# An antibody Fv against an Actinomadura anti-sigma regulatory factor

## The starting complex

The starting design was an antibody Fv set against a largely helical face of an anti-sigma regulatory factor (Ser/Thr protein kinase) from Actinomadura. Nothing was tested at the bench: the structures and all changes in binding were computed. Residues are numbered sequentially along each chain, not by an antibody convention.

Target sequence: MYEIHNDERFPHYRKLLLALEQTRPDRAAVLTRHVLAELNLPYEVAQRAEQFAYELLLNAYQHTTGVDLASVGDGPLPRHVRLEVGTVDLPDRTYVRVAVYDQGDPRDFQWSSARRGLTFIRGYAPHYGCEAASPYGKVVWAQI

Starting design: VH: EVQLQESGPSLVKPSQTLSLTCSVTGDSVTSNDWSWIRKFPGNKLEYMGYIDFDGNTEYHPSLKSRISITRDTSKNQYYLQLNSVTTEDTATYYCASFLGIVWGAGTTVTVSS VL: DIVLTQSPATLSVTPGDSVSLSCRASQSIRYFLHWYQQKSHESPRLLIKYEKTLLSGIPSRFSGSGSGTDFTLSINSVETEDFGMYFCQQDSSWPLTFGGGTKLEIK

Folding the sequences together gives this model.
Amino acid sequence: MYEIHNDERFPHYRKLLLALEQTRPDRAAVLTRHVLAELNLPYEVAQRAEQFAYELLLNAYQHTTGVDLASVGDGPLPRHVRLEVGTVDLPDRTYVRVAVYDQGDPRDFQWSSARRGLTFIRGYAPHYGCEAASPYGKVVWAQI
Amino acid sequence: EVQLQESGPSLVKPSQTLSLTCSVTGDSVTSNDWSWIRKFPGNKLEYMGYIDFDGNTEYHPSLKSRISITRDTSKNQYYLQLNSVTTEDTATYYCASFLGIVWGAGTTVTVSS
Amino acid sequence: DIVLTQSPATLSVTPGDSVSLSCRASQSIRYFLHWYQQKSHESPRLLIKYEKTLLSGIPSRFSGSGSGTDFTLSINSVETEDFGMYFCQQDSSWPLTFGGGTKLEIK
Repeated sequence: MYEIHNDERFPHYRKLLLALEQTRPDRAAVLTRHVLAELNLPYEVAQRAEQFAYELLLNAYQHTTGVDLASVGDGPLPRHVRLEVGTVDLPDRTYVRVAVYDQGDPRDFQWSSARRGLTFIRGYAPHYGCEAASPYGKVVWAQI
Repeated sequence: EVQLQESGPSLVKPSQTLSLTCSVTGDSVTSNDWSWIRKFPGNKLEYMGYIDFDGNTEYHPSLKSRISITRDTSKNQYYLQLNSVTTEDTATYYCASFLGIVWGAGTTVTVSS
Repeated sequence: DIVLTQSPATLSVTPGDSVSLSCRASQSIRYFLHWYQQKSHESPRLLIKYEKTLLSGIPSRFSGSGSGTDFTLSINSVETEDFGMYFCQQDSSWPLTFGGGTKLEIK
């Protein structure tokens, strides 16, 4: 069982390191790598978190908003897709958390094996999930 | 510990249906992705398809018209059905879990008159 | 379909030699590349997932490298238990495909 101890009064439980909107998956991955470099993480952990950022954001754009990233080029991306990268203190240790918020209904989301990036996350992340979330509708996340 | 074991006929005649069973122990058949992979004479491997934890399936395009992968939660098994077999379906058939982390021992099926 | 081309088809080596096995993809598969070993009369065994991650219980003499289209499985100081077939496999796009294999055999 997990209990959030004083989470709203003790901001150290979850720390936000990066928040991005309207950002391409490859750019978001680079920025994720840069902010995580300040934490002296094991190389593999930082690399996986970078890959999680790419795959979760790609899924939100392609499957929730329906945008074709190849055809928009440098044009504006849909609003209401937000990437967050940070840390979460859990009882066993501190995890890197990568989360994408979008306007999708969490009840329609599946960790479908046809989506190869989601399959990668299931194969790698000790913790991952999808639930209802403000401000947009749902959050899809992975922790390592 | 997750273990997989294939069972079914070792000899099937052309035009018949090949039916194989994979028995799963140590995990629920609804808690993982489960696949069928075959190895032809000459060491060529083919990923035939899978059934995921939600029951959705994906099949190799060359097999799509004649393959079916199903599961039975009460028996904790999943199945391969391959219709209208020819001698080119002679192979060793393996069941495997997600990413091939666990494989069955394999069962050799010969298609011959 | 994504074609994976493995080379060489056969490697003959003496125990203690270090070897590299090549896998090339017909288009970029980024890091969606896995390596399997199959010894005689055994089922395949996953050695390396997603380009370079060793599975638990796999000896550290195995390593993976590469990205995109060119991938390498390296074995430092081959041991007698390492002889057998090695296959690469991609799961970047459906259908999932395997390479043709490299046979590692004693010289």

The light chain lay across the target's helices, reaching Y54 and E55 on one side and R116, F120 and Y124 on the other. The heavy chain met the target loop around W111 and S113, and heavy-chain D33 formed a salt bridge with target R122. Each step mutated the current lead and was judged against it.

## The light chain along the R116–Y124 helix

The first step, light-chain K49→R, changed a framework lysine that rested against target Y124. Predicted affinity fell sharply, and the complex could not be modelled with confidence. Arginine keeps the charge, so its broader, flatter tip may have been the difficulty.

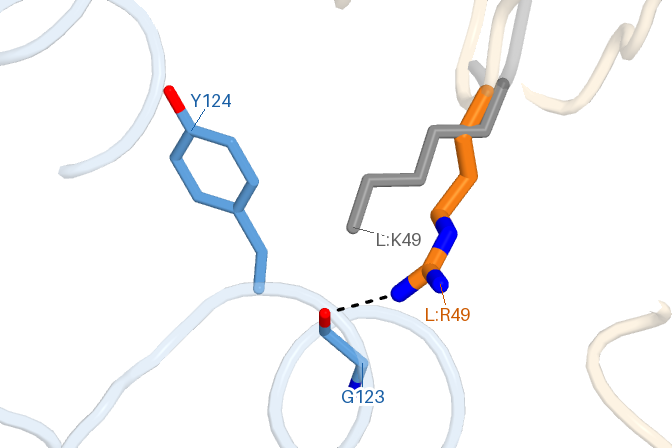
Light-chain K49→R beside target G123 and Y124, with the old side chain in gray, the new one in orange and target residues in blue. Dashes in these pictures mark polar contacts in a single prediction; the discussion ignores those that don't recur across predictions.

Light-chain F32→H altered a CDR-L1 ring that lay against target R116 and G117. The mutation was expected to reduce affinity greatly and left no reliable binding geometry. Glycine exposes the helix backbone, a surface that a nonpolar phenyl ring probably covered better than a smaller, polar imidazole.

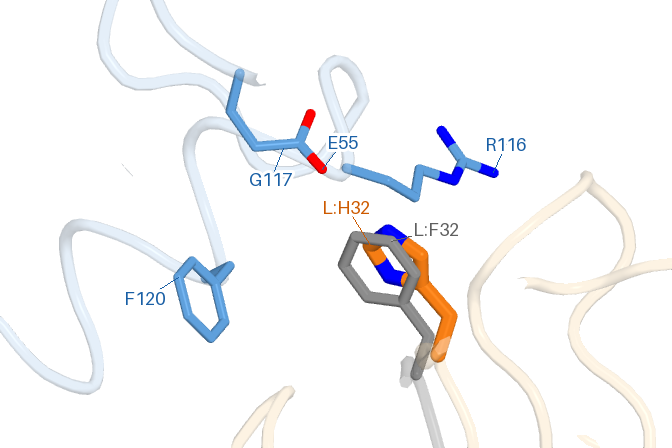
Light-chain F32→H with target E55, R116, G117 and F120.

In CDR-L3, light-chain S92→L replaced a serine that only grazed target R116. Predicted affinity rose, and this variant became the current lead. The leucine made no more contact than the serine had. Elsewhere, light-chain F32 gained target F120 and heavy-chain F98 gained target R122, while light-chain Y50 lost Y124. A small resettling of the interface is possible, but the leucine's own contacts did not explain the gain.

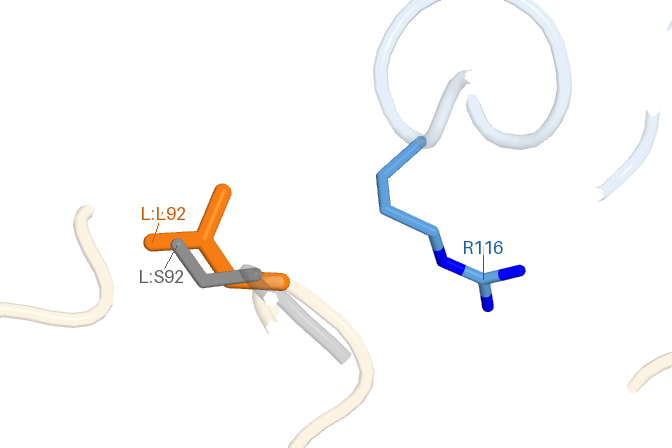
Light-chain S92→L near target R116.

## The CDR2 loops and their neighbours

The next step combined heavy-chain Y50→L / light-chain T53→I. The tyrosine had hydrogen-bonded to the backbone of target S113 and A114, and the threonine to target E44, R48 and Y124. Predicted affinity was essentially unchanged, and the current lead was kept. The hydrogen bonds disappeared, but the leucine still touched S113 and the isoleucine lay against R48 and Y124. Those bonds may have been worth little, or new packing may have offset their loss.

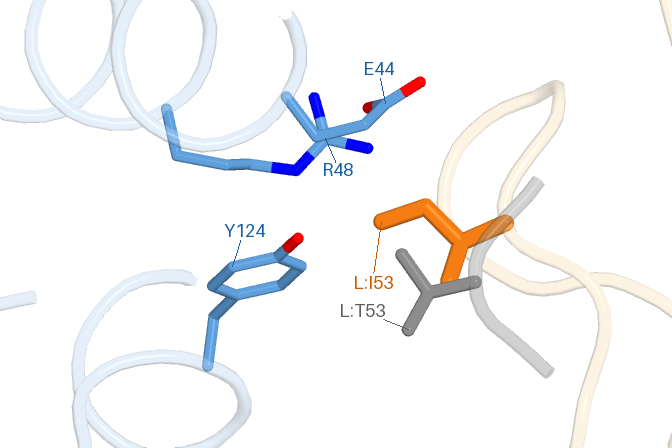
Light-chain T53→I among target E44, R48 and Y124.

Heavy-chain L99→S shortened a CDR-H3 residue that made only glancing contact with target G123. Predicted affinity dropped steeply, with no dependable placement of the antibody. So slight a contact does not account for this; the leucine may have supported its own loop or the junction between the variable domains.

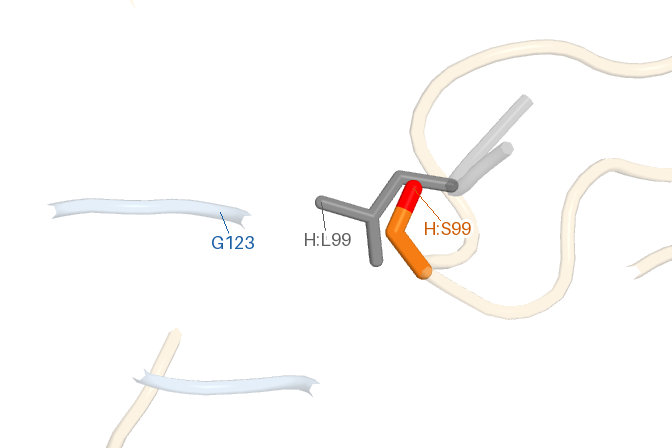
Heavy-chain L99→S near target G123.

Light-chain Y50→S removed a CDR-L2 ring that lay against target F120, at a position whose backbone hydrogen-bonded to target R48. A large reduction in affinity was expected, and the binding mode became uncertain. Serine retains a backbone and a hydroxyl, which points to the ring as the important loss.

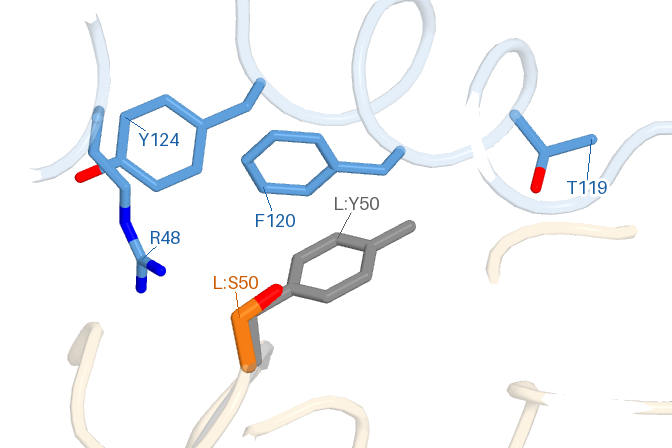
Light-chain Y50→S, laid onto the earlier design's pose, with target R48, T119, F120 and Y124.

Light-chain Y50→L / L92→W changed that tyrosine again, together with the leucine at the fringe of target R116. Here predicted affinity fell far below that of the current lead, and no convincing complex emerged. Together with the serine variant, this suggested a need for a flat aromatic face against F120, although the bulky tryptophan could also have been responsible.

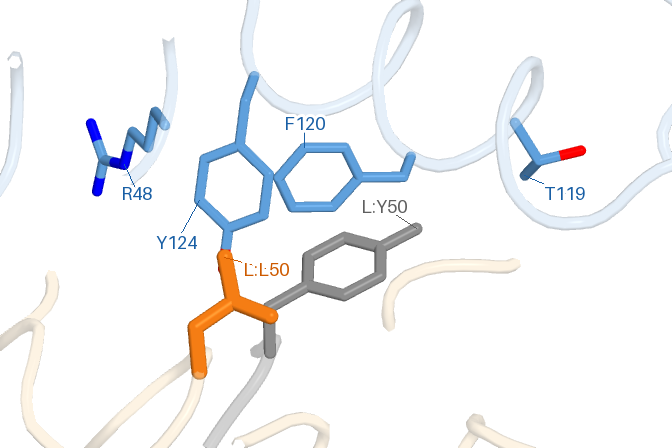
Light-chain Y50→L with target R48, T119, F120 and Y124.

Light-chain T53→K / D91→E involved the threonine bonded to target E44, R48 and Y124, and a CDR-L3 aspartate that held target R116 through a salt bridge and a backbone hydrogen bond. The pair was expected to reduce affinity severely, and its position on the target was unresolved. Lysine would bring positive charge close to R48, while the longer glutamate could misalign the salt bridge. Either might have sufficed.

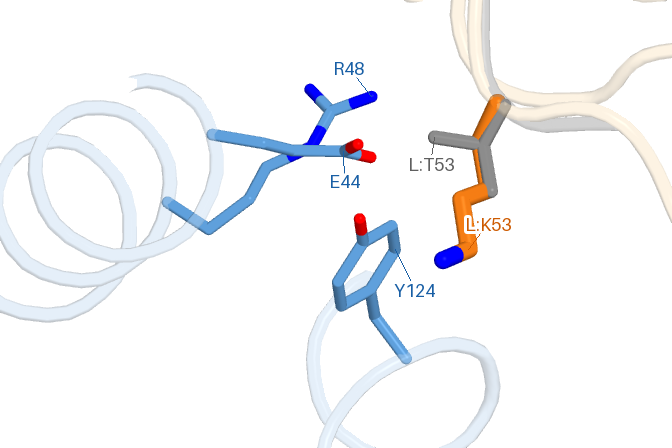
Light-chain T53→K, laid onto the earlier design's pose, with target E44, R48 and Y124.

In heavy-chain D54→E / light-chain Y31→A, the aspartate had only brushed target Q110, whereas the tyrosine had packed against target Q51 and F120 and hydrogen-bonded to E55. Predicted affinity fell heavily, and the model gave no trustworthy arrangement. Alanine can supply neither the ring nor the hydroxyl, making it the likelier cause, though the mutations were not tested apart.

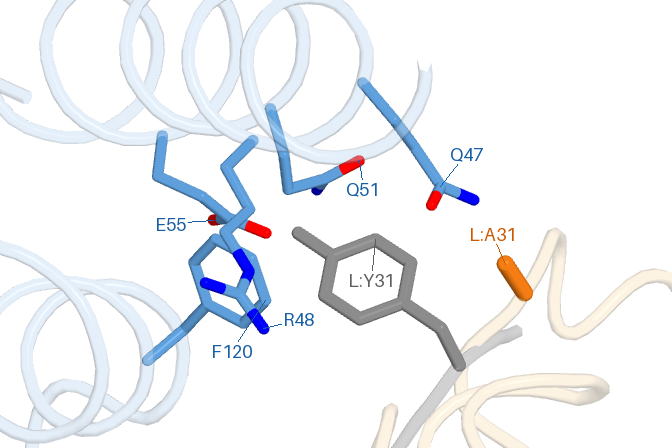
Light-chain Y31→A with target Q47, R48, Q51, E55 and F120.

Heavy-chain D54→N / light-chain T53→D revisited the aspartate near target Q110 and the threonine among target E44, R48 and Y124. This combination was expected to enhance affinity and became the current lead. Light-chain D53 formed a salt bridge with R48 and kept the hydrogen bond and packing with Y124, while heavy-chain N54 settled against Q110. Heavy-chain D52 also engaged target S113, and light-chain Y50 regained Y124 but lost its bond to R48.

A preference for negative charge beside R48 would fit all the variants at light-chain position 53: isoleucine appeared in a neutral step, lysine in an unfavourable one and aspartate in a favourable one. Each came with a second mutation, however, so this remained an inference.

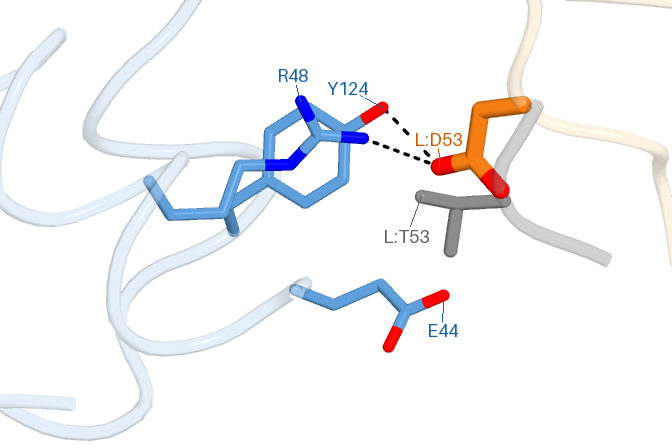
Light-chain T53→D among target E44, R48 and Y124.

## Around the Q110–A114 loop and R116

Heavy-chain Y50→V / light-chain W94→F replaced the tyrosine bonded to the backbone of target S113 and A114, and a CDR-L3 tryptophan with no consistent target contact. Predicted affinity rose, and both mutations were carried forward. The valine scarcely reached S113, but the phenylalanine packed against target R116 and heavy-chain E58 met A114. Heavy-chain D33 lost its hydrogen bond to S113, and heavy-chain N54 its packing on Q110. The smaller residues may have let the target sit closer, with a ring against the arginine, although their contributions could not be separated.

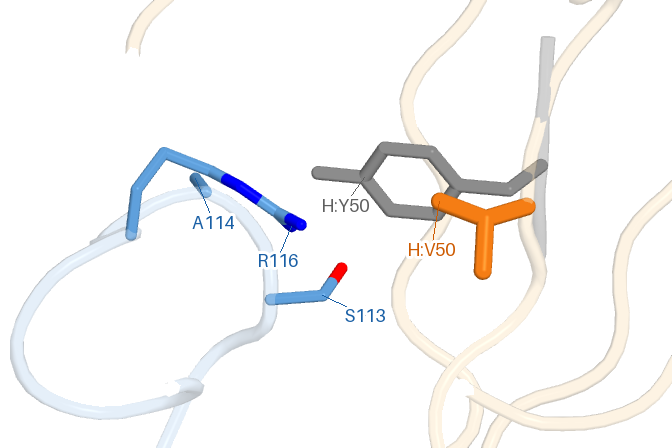
Heavy-chain Y50→V with target S113, A114 and R116.

Heavy-chain E58→Q / F98→S changed the glutamate touching target A114 and a CDR-H3 ring lying over target T119 and G123. Predicted affinity held about level, so the current lead stayed. Glutamine preserved the A114 contact, serine only skimmed R116, and light-chain D91 lost its backbone bond to that arginine. The ring's packing was apparently dispensable, unless the glutamine compensated for it.

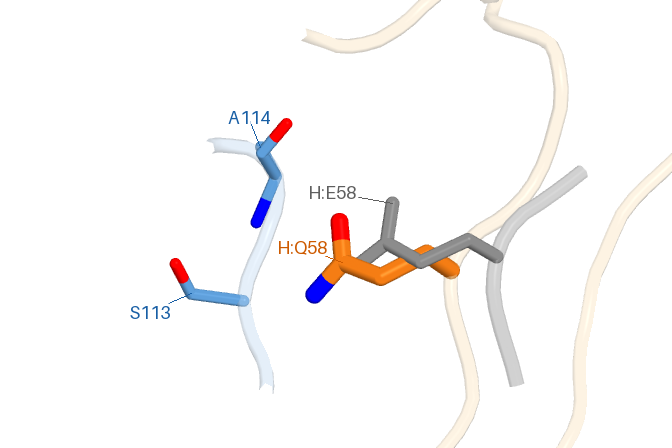
Heavy-chain E58→Q beside target S113 and A114.

Light-chain F94→I exchanged the ring against target R116 for a branched aliphatic side chain. This was expected to reduce affinity and was not retained. Isoleucine hardly reached the arginine. Hydrophobicity alone therefore seemed insufficient; phenylalanine offers greater reach and an aromatic face that can interact with a cation.

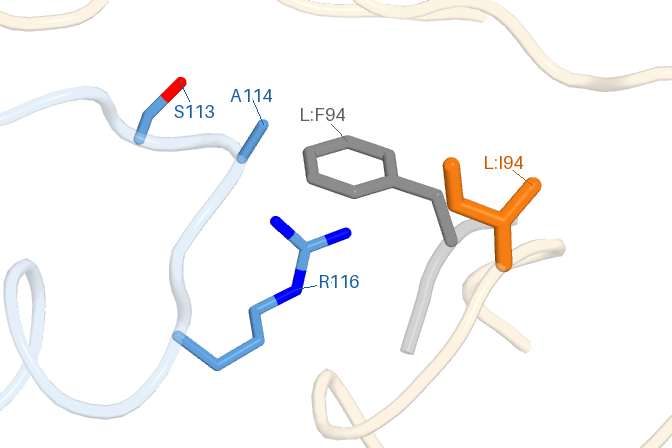
Light-chain F94→I with target S113, A114 and R116.

Heavy-chain F53→L altered a CDR-H2 ring that contacted both target W111 and R122. With leucine, predicted affinity fell. The R122 contact survived but the W111 contact did not, and renewed packing of heavy-chain N54 on Q110 did not make up the difference. The larger ring was probably needed to span both residues.

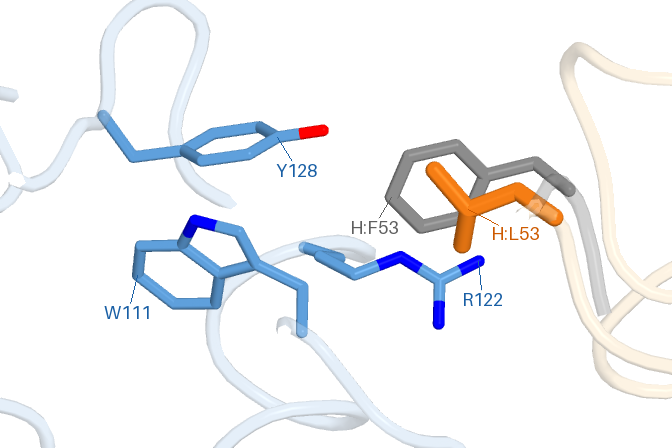
Heavy-chain F53→L with target W111, R122 and Y128.

## The S113 and E55 contacts

Heavy-chain D52→N / light-chain R30→I changed an aspartate hydrogen-bonded to the backbone of target S113, and an arginine that lay against target Y54 and formed a salt bridge with E55. Predicted affinity fell markedly, and the antibody could not be placed with any certainty. Isoleucine cannot pair with E55, and asparagine is a weaker hydrogen-bond acceptor than aspartate, so either mutation could have contributed.

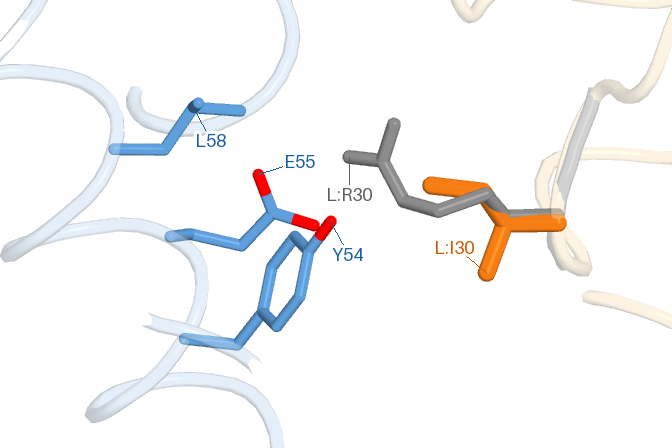
Light-chain R30→I, laid onto the earlier design's pose, with target Y54, E55 and L58.

## What the predictions favoured

The best design carried heavy-chain Y50→V / D54→N and light-chain T53→D / S92→L / W94→F. Its predicted affinity was far above that of the starting design, and its interface was modelled with confidence.

Final design: VH: EVQLQESGPSLVKPSQTLSLTCSVTGDSVTSNDWSWIRKFPGNKLEYMGVIDFNGNTEYHPSLKSRISITRDTSKNQYYLQLNSVTTEDTATYYCASFLGIVWGAGTTVTVSS VL: DIVLTQSPATLSVTPGDSVSLSCRASQSIRYFLHWYQQKSHESPRLLIKYEKDLLSGIPSRFSGSGSGTDFTLSINSVETEDFGMYFCQQDLSFPLTFGGGTKLEIK

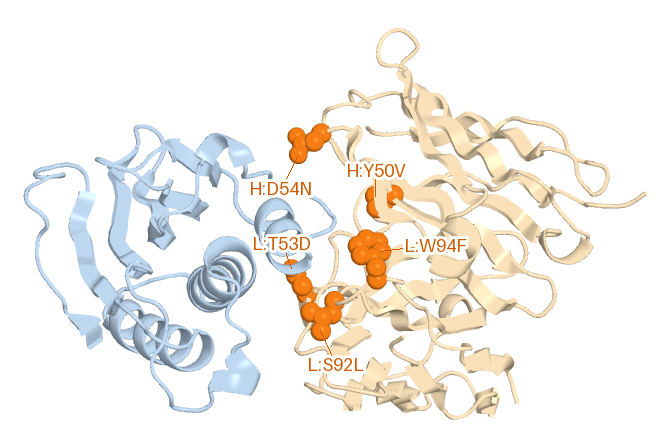
The whole final complex, with the target in pale blue, the binder in pale orange and side chains that differ from the start as orange spheres.

The predictions favoured aromatic coverage of the target's R116–Y124 helix: light-chain Y31, F32 and Y50 around F120, light-chain F94 against R116, and heavy-chain F53 spanning R122 and W111. Lysine was preferred at light-chain 49 beside Y124, and leucine at heavy-chain 99 and light-chain 92, although neither leucine made much contact.

Complementary charges surrounded this core. Light-chain D53 paired with target R48, light-chain D91 with R116, light-chain R30 with E55 and heavy-chain D33 with R122, while heavy-chain D52 bonded to the S113 backbone. These were supported only by paired mutations or, for D33, by the structure alone. Heavy-chain positions 50, 58 and 98 appeared more permissive.

The predictions argued against replacing the core rings with smaller or aliphatic residues and, less firmly, against placing positive charge near target R48 or disturbing the salt bridges. Even conservative exchanges, such as lysine to arginine beside target Y124, could carry a large predicted cost in affinity.